User: The target is a 2'-5' RNA ligase family protein from Bacillaceae.

Target sequence: MNYFIGIVPPEIYKQRIVRFQQQWRNNKLPNIVEPHITLKAQGGLLLDLRWLEKVVDCCKDIETFQLTLDKADFFGDDVLFLHVKSEEILQLHKKIVHAVAPTDQLIEQYMELEKYVPHLTLGQSHWGLSRDELKEMYGSINKNLELFQPFSVDYLRIYRETEANHYTTYRDLYLKNASP

Starting minibinder: DEERLYRIVMKILKEAAKKGFKNPKDAMKYAKKLAKEFAGDDDELTKEAYSSFQAMFFNSQFYYRFMESLKD

In silico complex, binder last:
Amino acid sequence: MNYFIGIVPPEIYKQRIVRFQQQWRNNKLPNIVEPHITLKAQGGLLLDLRWLEKVVDCCKDIETFQLTLDKADFFGDDVLFLHVKSEEILQLHKKIVHAVAPTDQLIEQYMELEKYVPHLTLGQSHWGLSRDELKEMYGSINKNLELFQPFSVDYLRIYRETEANHYTTYRDLYLKNASP
Amino acid sequence: DEERLYRIVMKILKEAAKKGFKNPKDAMKYAKKLAKEFAGDDDELTKEAYSSFQAMFFNSQFYYRFMESLKD
């Protein structure tokens, strides 16, 4: 059982992303997890939840902010993603990682801190897509420019793995000055 | 023991990279086999090792890095 922390697009935006993903019948990612931007990977998020209070305390002083999904790109041949533009997300990532205080080995294992690249994954070959299908998705994304809209980050979502490769909401942590 | 789990996960990564796979499903099947092999008769450690490896594959940056290592 694992935890991770992510940033979630607004519901209407999530629905648009899922509809785009579902145009490829072999894309299993929408059945694994909702569209999200990983903020803190699983490393150091132990089952005893001792990190949770530290993360909650960290969030009390973090203002809501805007972020932009900028452009489609690939990690190699196997992952299609949307770039995230936000100076705030990089600083927030560092704050959360330091609050959790994982070992240096876990930071390296999960590519955190200096190696962290914020992104929203649209598809990857691990989740059922061929490299050719990923290229088709890439060519199609320009016709769906509405996916590049900015949005407000009002809360962070803690995800819990309820079954193997199936993550659902464990808890939402609202940022300072977020509207209920 | 967290250190023991970490060592097993890193062994799985090294052995899977040496094996070289074109198909990520085959890489995951091999990782599951190695989790059992390296954890011995400890079923809970086997589950945790495989779960940790899956969590790393869930991270798209790590998955990319792993798939690139299989080409070498």
């Amino acid at each position: 059982m694992n935890y991770f922390i992510g940033i979630v697009p607004p519901e209407i935006y999530k629905q648009r992303i899922v509809r785009f993903q579902q145009q490829w019948r072999n894309n299993k990612l929408p059945n694994i997890v909702e569209p999200h931007i990983t903020l803190k990977a699983q490393g150091g998020l132990l089952l005893d939840l001792r990190w949770l209070e530290k993360v909650v305390d960290c969030c009390k002083d973090i203002e809501t902010f805007q972020l932009t999904l900028d452009k489609a790109d690939f990690f190699g041949d196997d992952v299609l993603f949307l770039h995230v533009k936000s100076e705030e997300i990089l600083q927030l990532h560092k704050k959360i990682v330091h609050a959790v205080a994982p070992t240096d080995q876990l930071i390296e294992q999960y590519m955190e801190l200096e190696k962290y690249v914020p992104h929203l994954t649209l598809g990857q070959s691990h989740w059922g897509l061929s490299r050719d299908e990923l290229k088709e998705m890439y060519g199609s994304i320009n016709k769906n420019l509405e996916l590049f809209q900015p949005f407000s980050v009002d809360y962070l979502r803690i995800y819990r793995e309820t079954e193997a490769n199936h993550y659902t909401t464990y808890r939402d942590l609202y940022l300072k000055n977020a509207s209920p | 023991d967290e250190e023991r789990l970490y060592r097993i996960v890193m062994k799985i990564l090294k052995e899977a990279a040496k094996k070289g796979f074109k198909n990520p499903k085959d890489a995951m099947k091999y990782a599951k086999k190695l989790a059992k092999e390296f954890a011995g008769d400890d079923d809970e450690l086997t589950k945790e090792a495989y779960s940790s490896f899956q969590a790393m594959f869930f991270n798209s940056q790590f998955y990319y890095r792993f798939m690139e290592s299989l080409k070498d």

Where is the site?

Model: The binder's third and fourth helices cover target strand residues including Phe75, Val79, Thr121 and Gln124, the loop around His126, and helical Gln109 and Tyr110. All structures and binding changes here are computational predictions, not observations.

User: What do the binder substitutions M56S and N59V do?

Model: The mutant ranks lower. Met56, in helix 3, lies against target Gln109 and Tyr110, and loop residue Asn59 hydrogen-bonds to Tyr110's backbone. The mutant cannot be placed reliably, so its contacts are unknown. The starting design remains the template, the best so far.

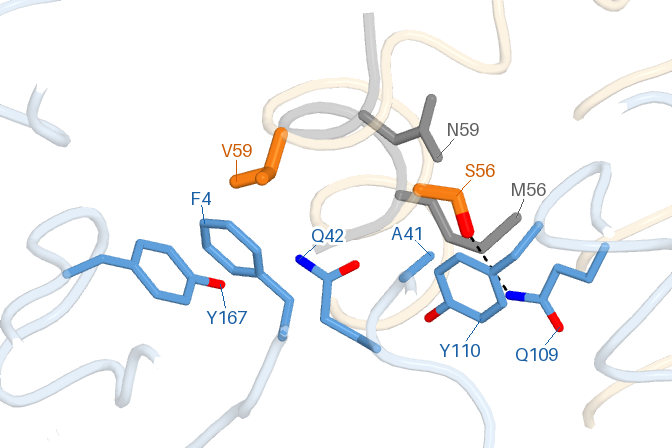
M56S and N59V near target Gln109 and Tyr110, with old side chains gray, new ones orange and target residues blue. Only one of the repeated predictions is pictured each time, with dashes for its possible hydrogen bonds; the description keeps to bonds found in a majority of the models.

User: And Y63N?

Model: It ranks worse. Tyr63, in helix 4, rests on target Val79, Gln124 and His126 and hydrogen-bonds to Ser125 and the His126 backbone. Asparagine only grazes this patch, probably too small to replace the ring.

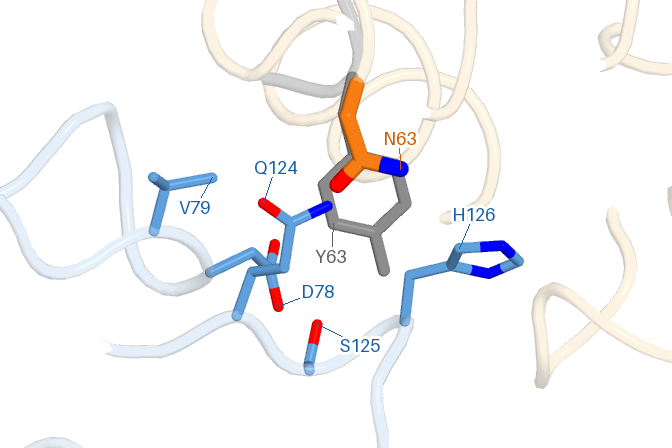
Y63N with target Val79, Gln124, Ser125 and His126.

User: What about A55G with F57Y?

Model: The calculation disfavors this helix 3 pair. Glycine trades Ala55's packing on target Gln42 for a backbone hydrogen bond. Tyrosine keeps Phe57's contact with target His126 but loses its backbone bond to Gln124. Either could be responsible.

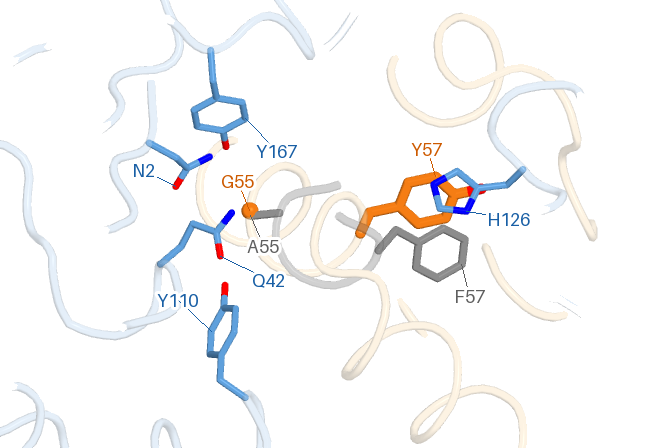
A55G and F57Y with target Gln42 and His126.

User: Y63F with Y64D?

Model: This mutant ranks lower. Position 63 loses its hydroxyl, and a charge replaces the Tyr64 ring lying on target Phe75 and Gly76. The predicted pose is too uncertain to explain the result.

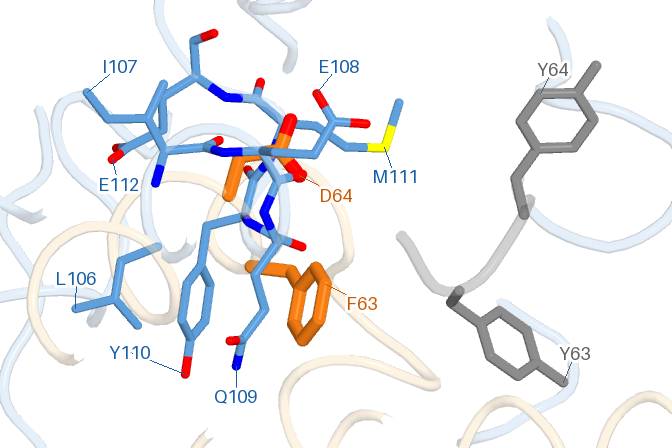
Y63F and Y64D laid onto the earlier design's pose, with target Gln109, Tyr110 and Met111.

User: How does Y64G fare?

Model: It ranks higher and becomes the template. Glycine merely brushes target Phe75, Gly76 and Val79, while binder Ser60 gains packing on target Thr121 and loses it on His119. Removing the ring may let helix 4 settle differently, though the contacts offer no clear explanation.

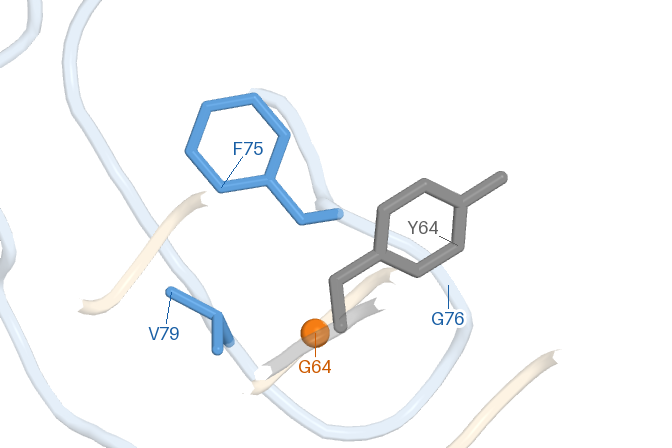
Y64G with target Phe75, Gly76 and Val79.

User: F53L with Y63F?

Model: The pair is favored by the calculation, and both carry forward. Position 53, in helix 3, has no consistent target contact either way. Phe63 gives up tyrosine's hydrogen bonds but packs against target Val79, Gln124, Ser125 and His126. The ring seems to matter more than the hydroxyl, though neither substitution can take sole credit.

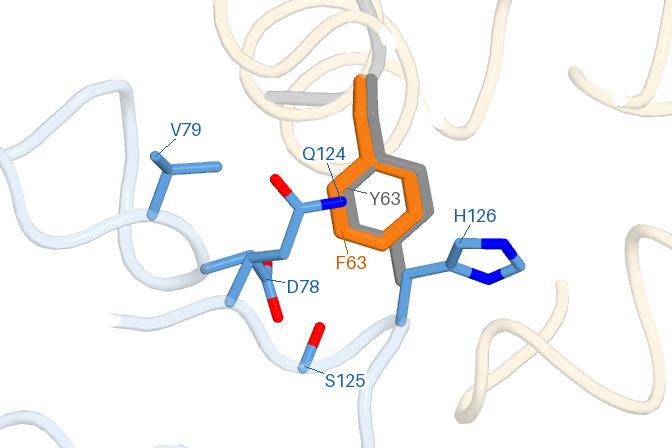
Y63F with target Val79, Gln124, Ser125 and His126.

User: E3A with A55V?

Model: That ranks far lower. Glu3, in helix 1, only skims target Gln105, and alanine loses that touch. Val55 still meets target Gln42 and Tyr110, but binder Phe57 loses hold of target Gln124 and His126. Branched valine may displace helix 3.

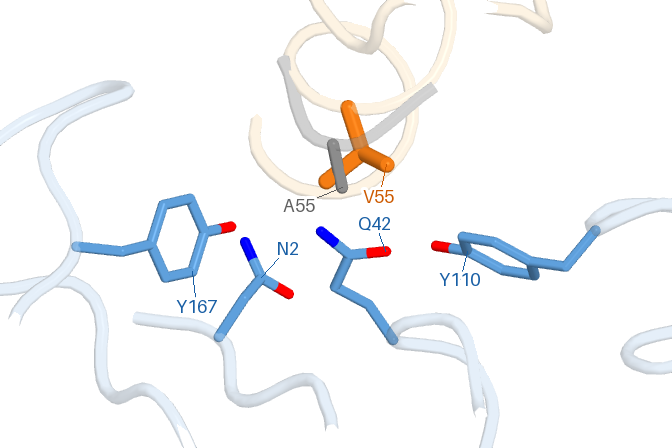
A55V with target Gln42 and Tyr110.

User: What does Q61R do?

Model: The ranking barely moves, so the template stays. Like Gln61 in helix 4, arginine packs on target Phe75, Met111 and Val117. It keeps the hydrogen bond to Lys115's backbone but loses the one to Val117's.

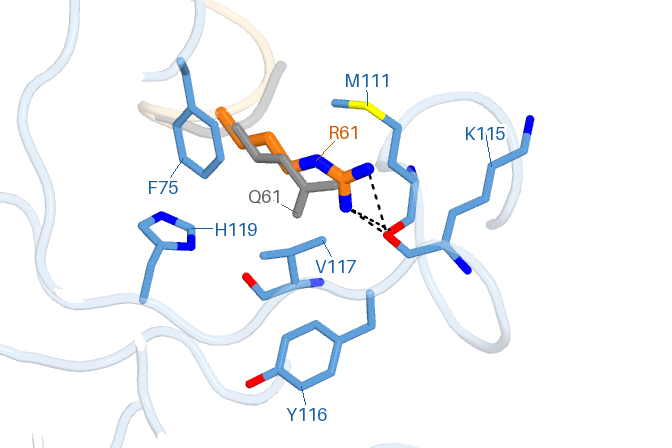
Q61R with target Phe75, Met111, Lys115 and Val117.

User: M56L with R65K?

Model: This mutant ranks better and is the new template. Leu56 keeps hydrophobic contact with target Gln109 and Tyr110. Lys65, in helix 4, lies on target Met111 as arginine did, still near the like charge of Lys115. Binder Ser60 gains target Phe75 and His119 while losing packing on Thr121, and binder Glu68 reaches Gly76. A subtly better fit is plausible, from either substitution.

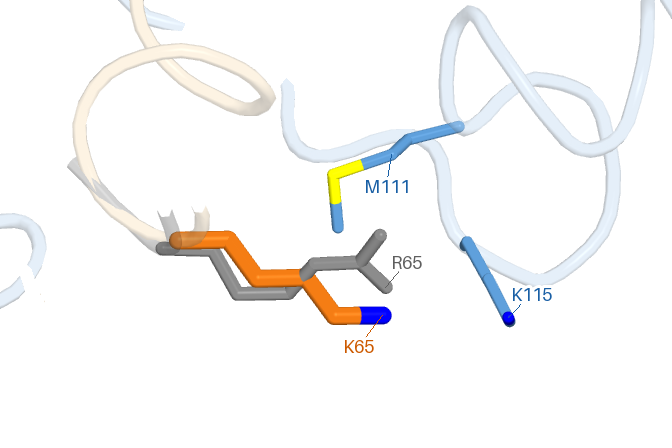
R65K with target Met111 and Lys115.

User: E3Q with Q61I?

Model: They rank level with the template and are not kept. Position 3 still just skims target Gln105. Ile61 loses glutamine's bonds to the target backbone but retains its packing and adds His119, which may compensate.

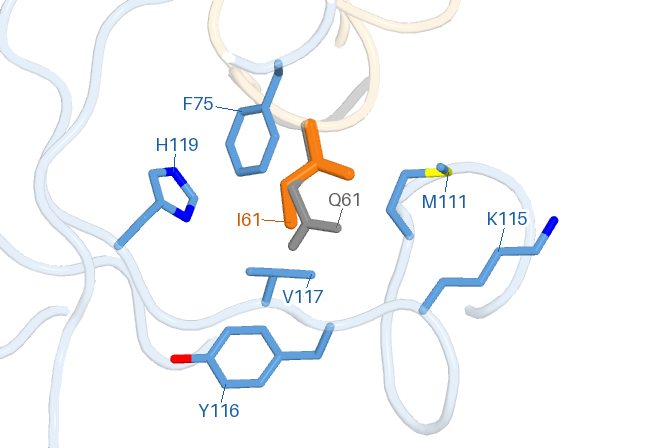
Q61I with target Phe75, Met111, Val117 and His119.

User: S51N with K71R?

Model: The ranking is essentially unchanged. Asn51, in helix 3, keeps Ser51's backbone-mediated bonds with target Met1 and Asn2 but loses the side-chain bond to Asn2. Arg71, ending helix 4, loses lysine's salt bridge to target Asp77. Neither link appears essential, and the template stands.

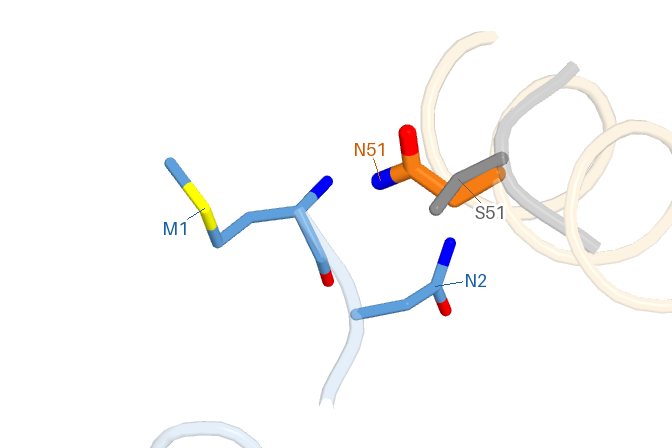
S51N with target Met1 and Asn2.

User: And L34K?

Model: It ranks about the same and is set aside. Neither leucine nor lysine at this helix 2 position stays in contact with the target.

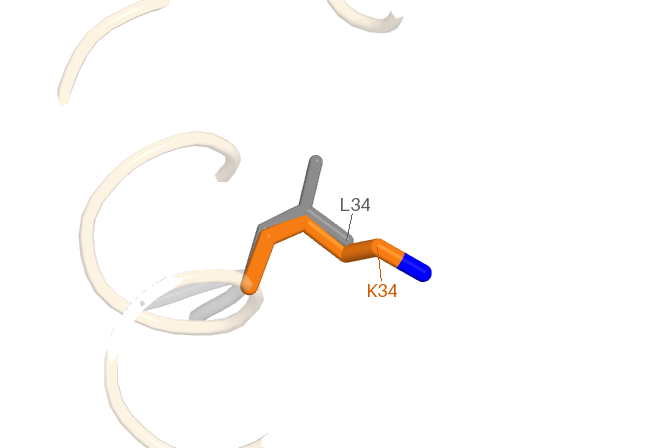
L34K, with no target residue close enough to draw.

User: E3Q with S52E?

Model: The calculation has no real preference, leaving the template as it is. Gln3 remains peripheral. Ser52, in helix 3, hardly reaches target Tyr110, whereas glutamate packs against it and forms a hydrogen bond. The cost of desolvating a charge may offset that gain.

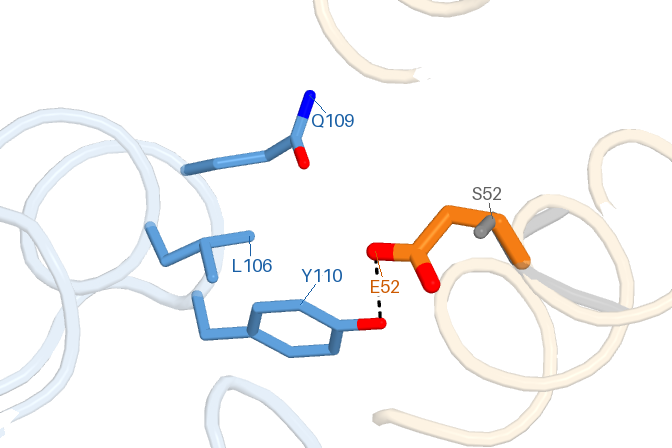
S52E with target Gln109 and Tyr110.

User: A55P with S60A?

Model: This pair ranks much worse. Ala60 retains Ser60's packing but cannot make its hydrogen bonds to target Thr121 and Gln124. Pro55 adds contact with target Asn2, while binder Ser51 loses its bonds to Met1 and Asn2. Both the missing hydroxyl and proline's distortion of a helix are plausible causes.

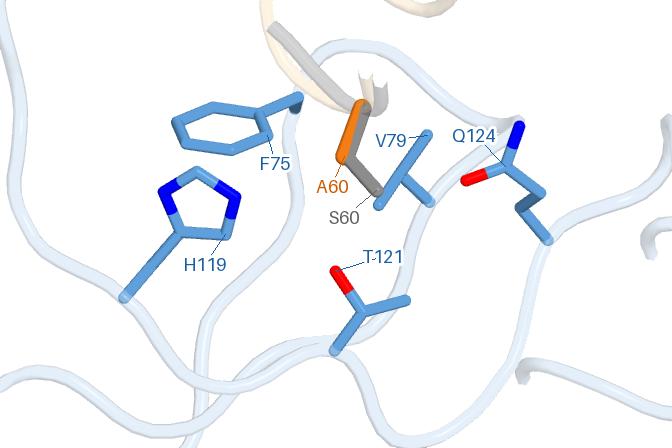
S60A with target Phe75, Val79, His119, Thr121 and Gln124.

User: F57L with N59K?

Model: The mutant is disfavored. Leu57 exchanges Phe57's packing on target His126 and backbone bond to Gln124 for a backbone bond to His126. Lys59 presses on target Ala41 and Tyr110, which asparagine only brushes. Binder Ser60 also loses target Phe75 and His119, suggesting a shifted fit.

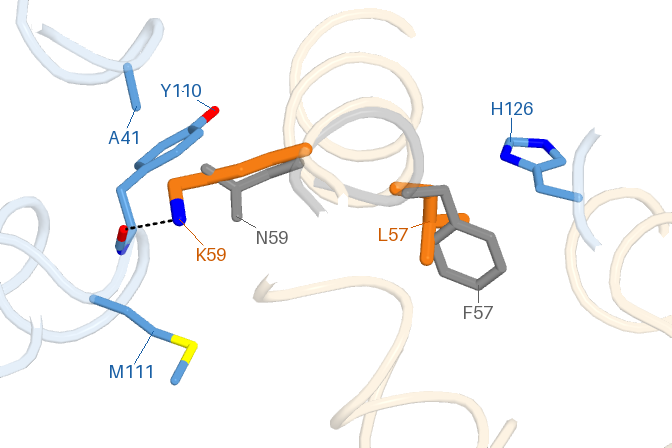
F57L and N59K with target Ala41, Tyr110 and His126.

User: P24H with F57L?

Model: Together they rank far lower. Pro24, in helix 2, rests on target Ser125 and His126. Histidine hydrogen-bonds to His126 but leaves Ser125, and Leu57 scarcely reaches Gln124 or His126. Both F57L mutants lose the packing between position 57 and His126, hinting that the ring matters.

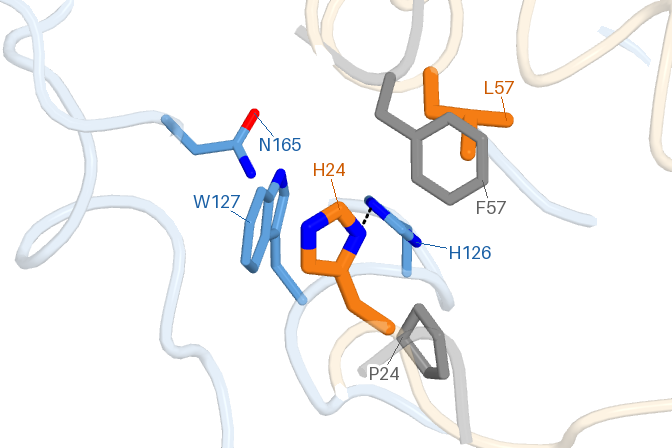
P24H and F57L near target His126 and Trp127, with the old binder laid onto the new pose.

User: S60Y with K65Q?

Model: The calculation strongly disfavors them. Tyr60 reaches further, to target Leu29 and His36, but loses serine's hydrogen bonds to Thr121 and Gln124 and probably crowds the pocket. Gln65 stays on target Met111 and removes the like charge near Lys115, making position 60 the likelier cause.

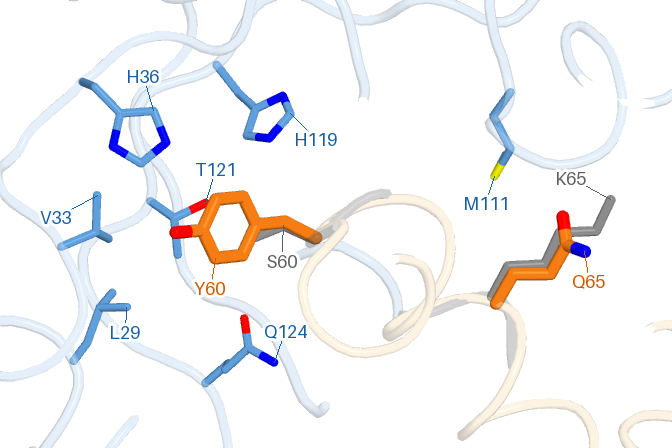
S60Y and K65Q with target Leu29, His36, Met111, Thr121 and Gln124.

User: Which design is best overall?

Model: The template carrying F53L, M56L, Y63F, Y64G and R65K ranks far higher than the start, with a confidently predicted interface.

Final sequence: DEERLYRIVMKILKEAAKKGFKNPKDAMKYAKKLAKEFAGDDDELTKEAYSSLQALFFNSQFFGKFMESLKD

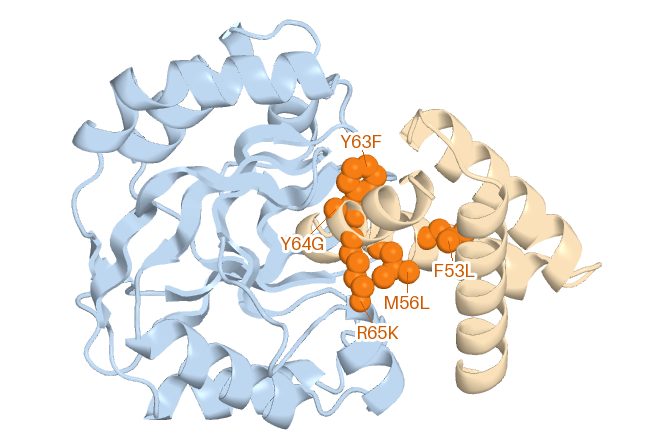
The final complex, with the target pale blue, the binder pale orange and side chains that differ from the start as orange spheres.

User: What does this target want from a binder?

Model: The predictions favor a small hydrogen-bonding serine at binder position 60, facing target Thr121 and Gln124, and phenylalanines at 57 and 63 against the His126 region. They favor alanine at 55 and leucine at 56 beside target Tyr110, and glycine over tyrosine at 64. Binder Phe58 packs on target Phe4, Ile32, Val33 and Tyr167, though no mutant tests it. Position 61 accepts glutamine, arginine or isoleucine against target Phe75 and Met111, while added or lost polar contacts at 51, 52 and 71 appear to matter little.

The predictions argue against asparagine at 63 and against mutants that replace Ala55, Phe57 or Ser60, or carry Ser56 or Asp64. Apart from Y63N and Y64G, these preferences rest largely on paired substitutions, so individual effects remain inferences.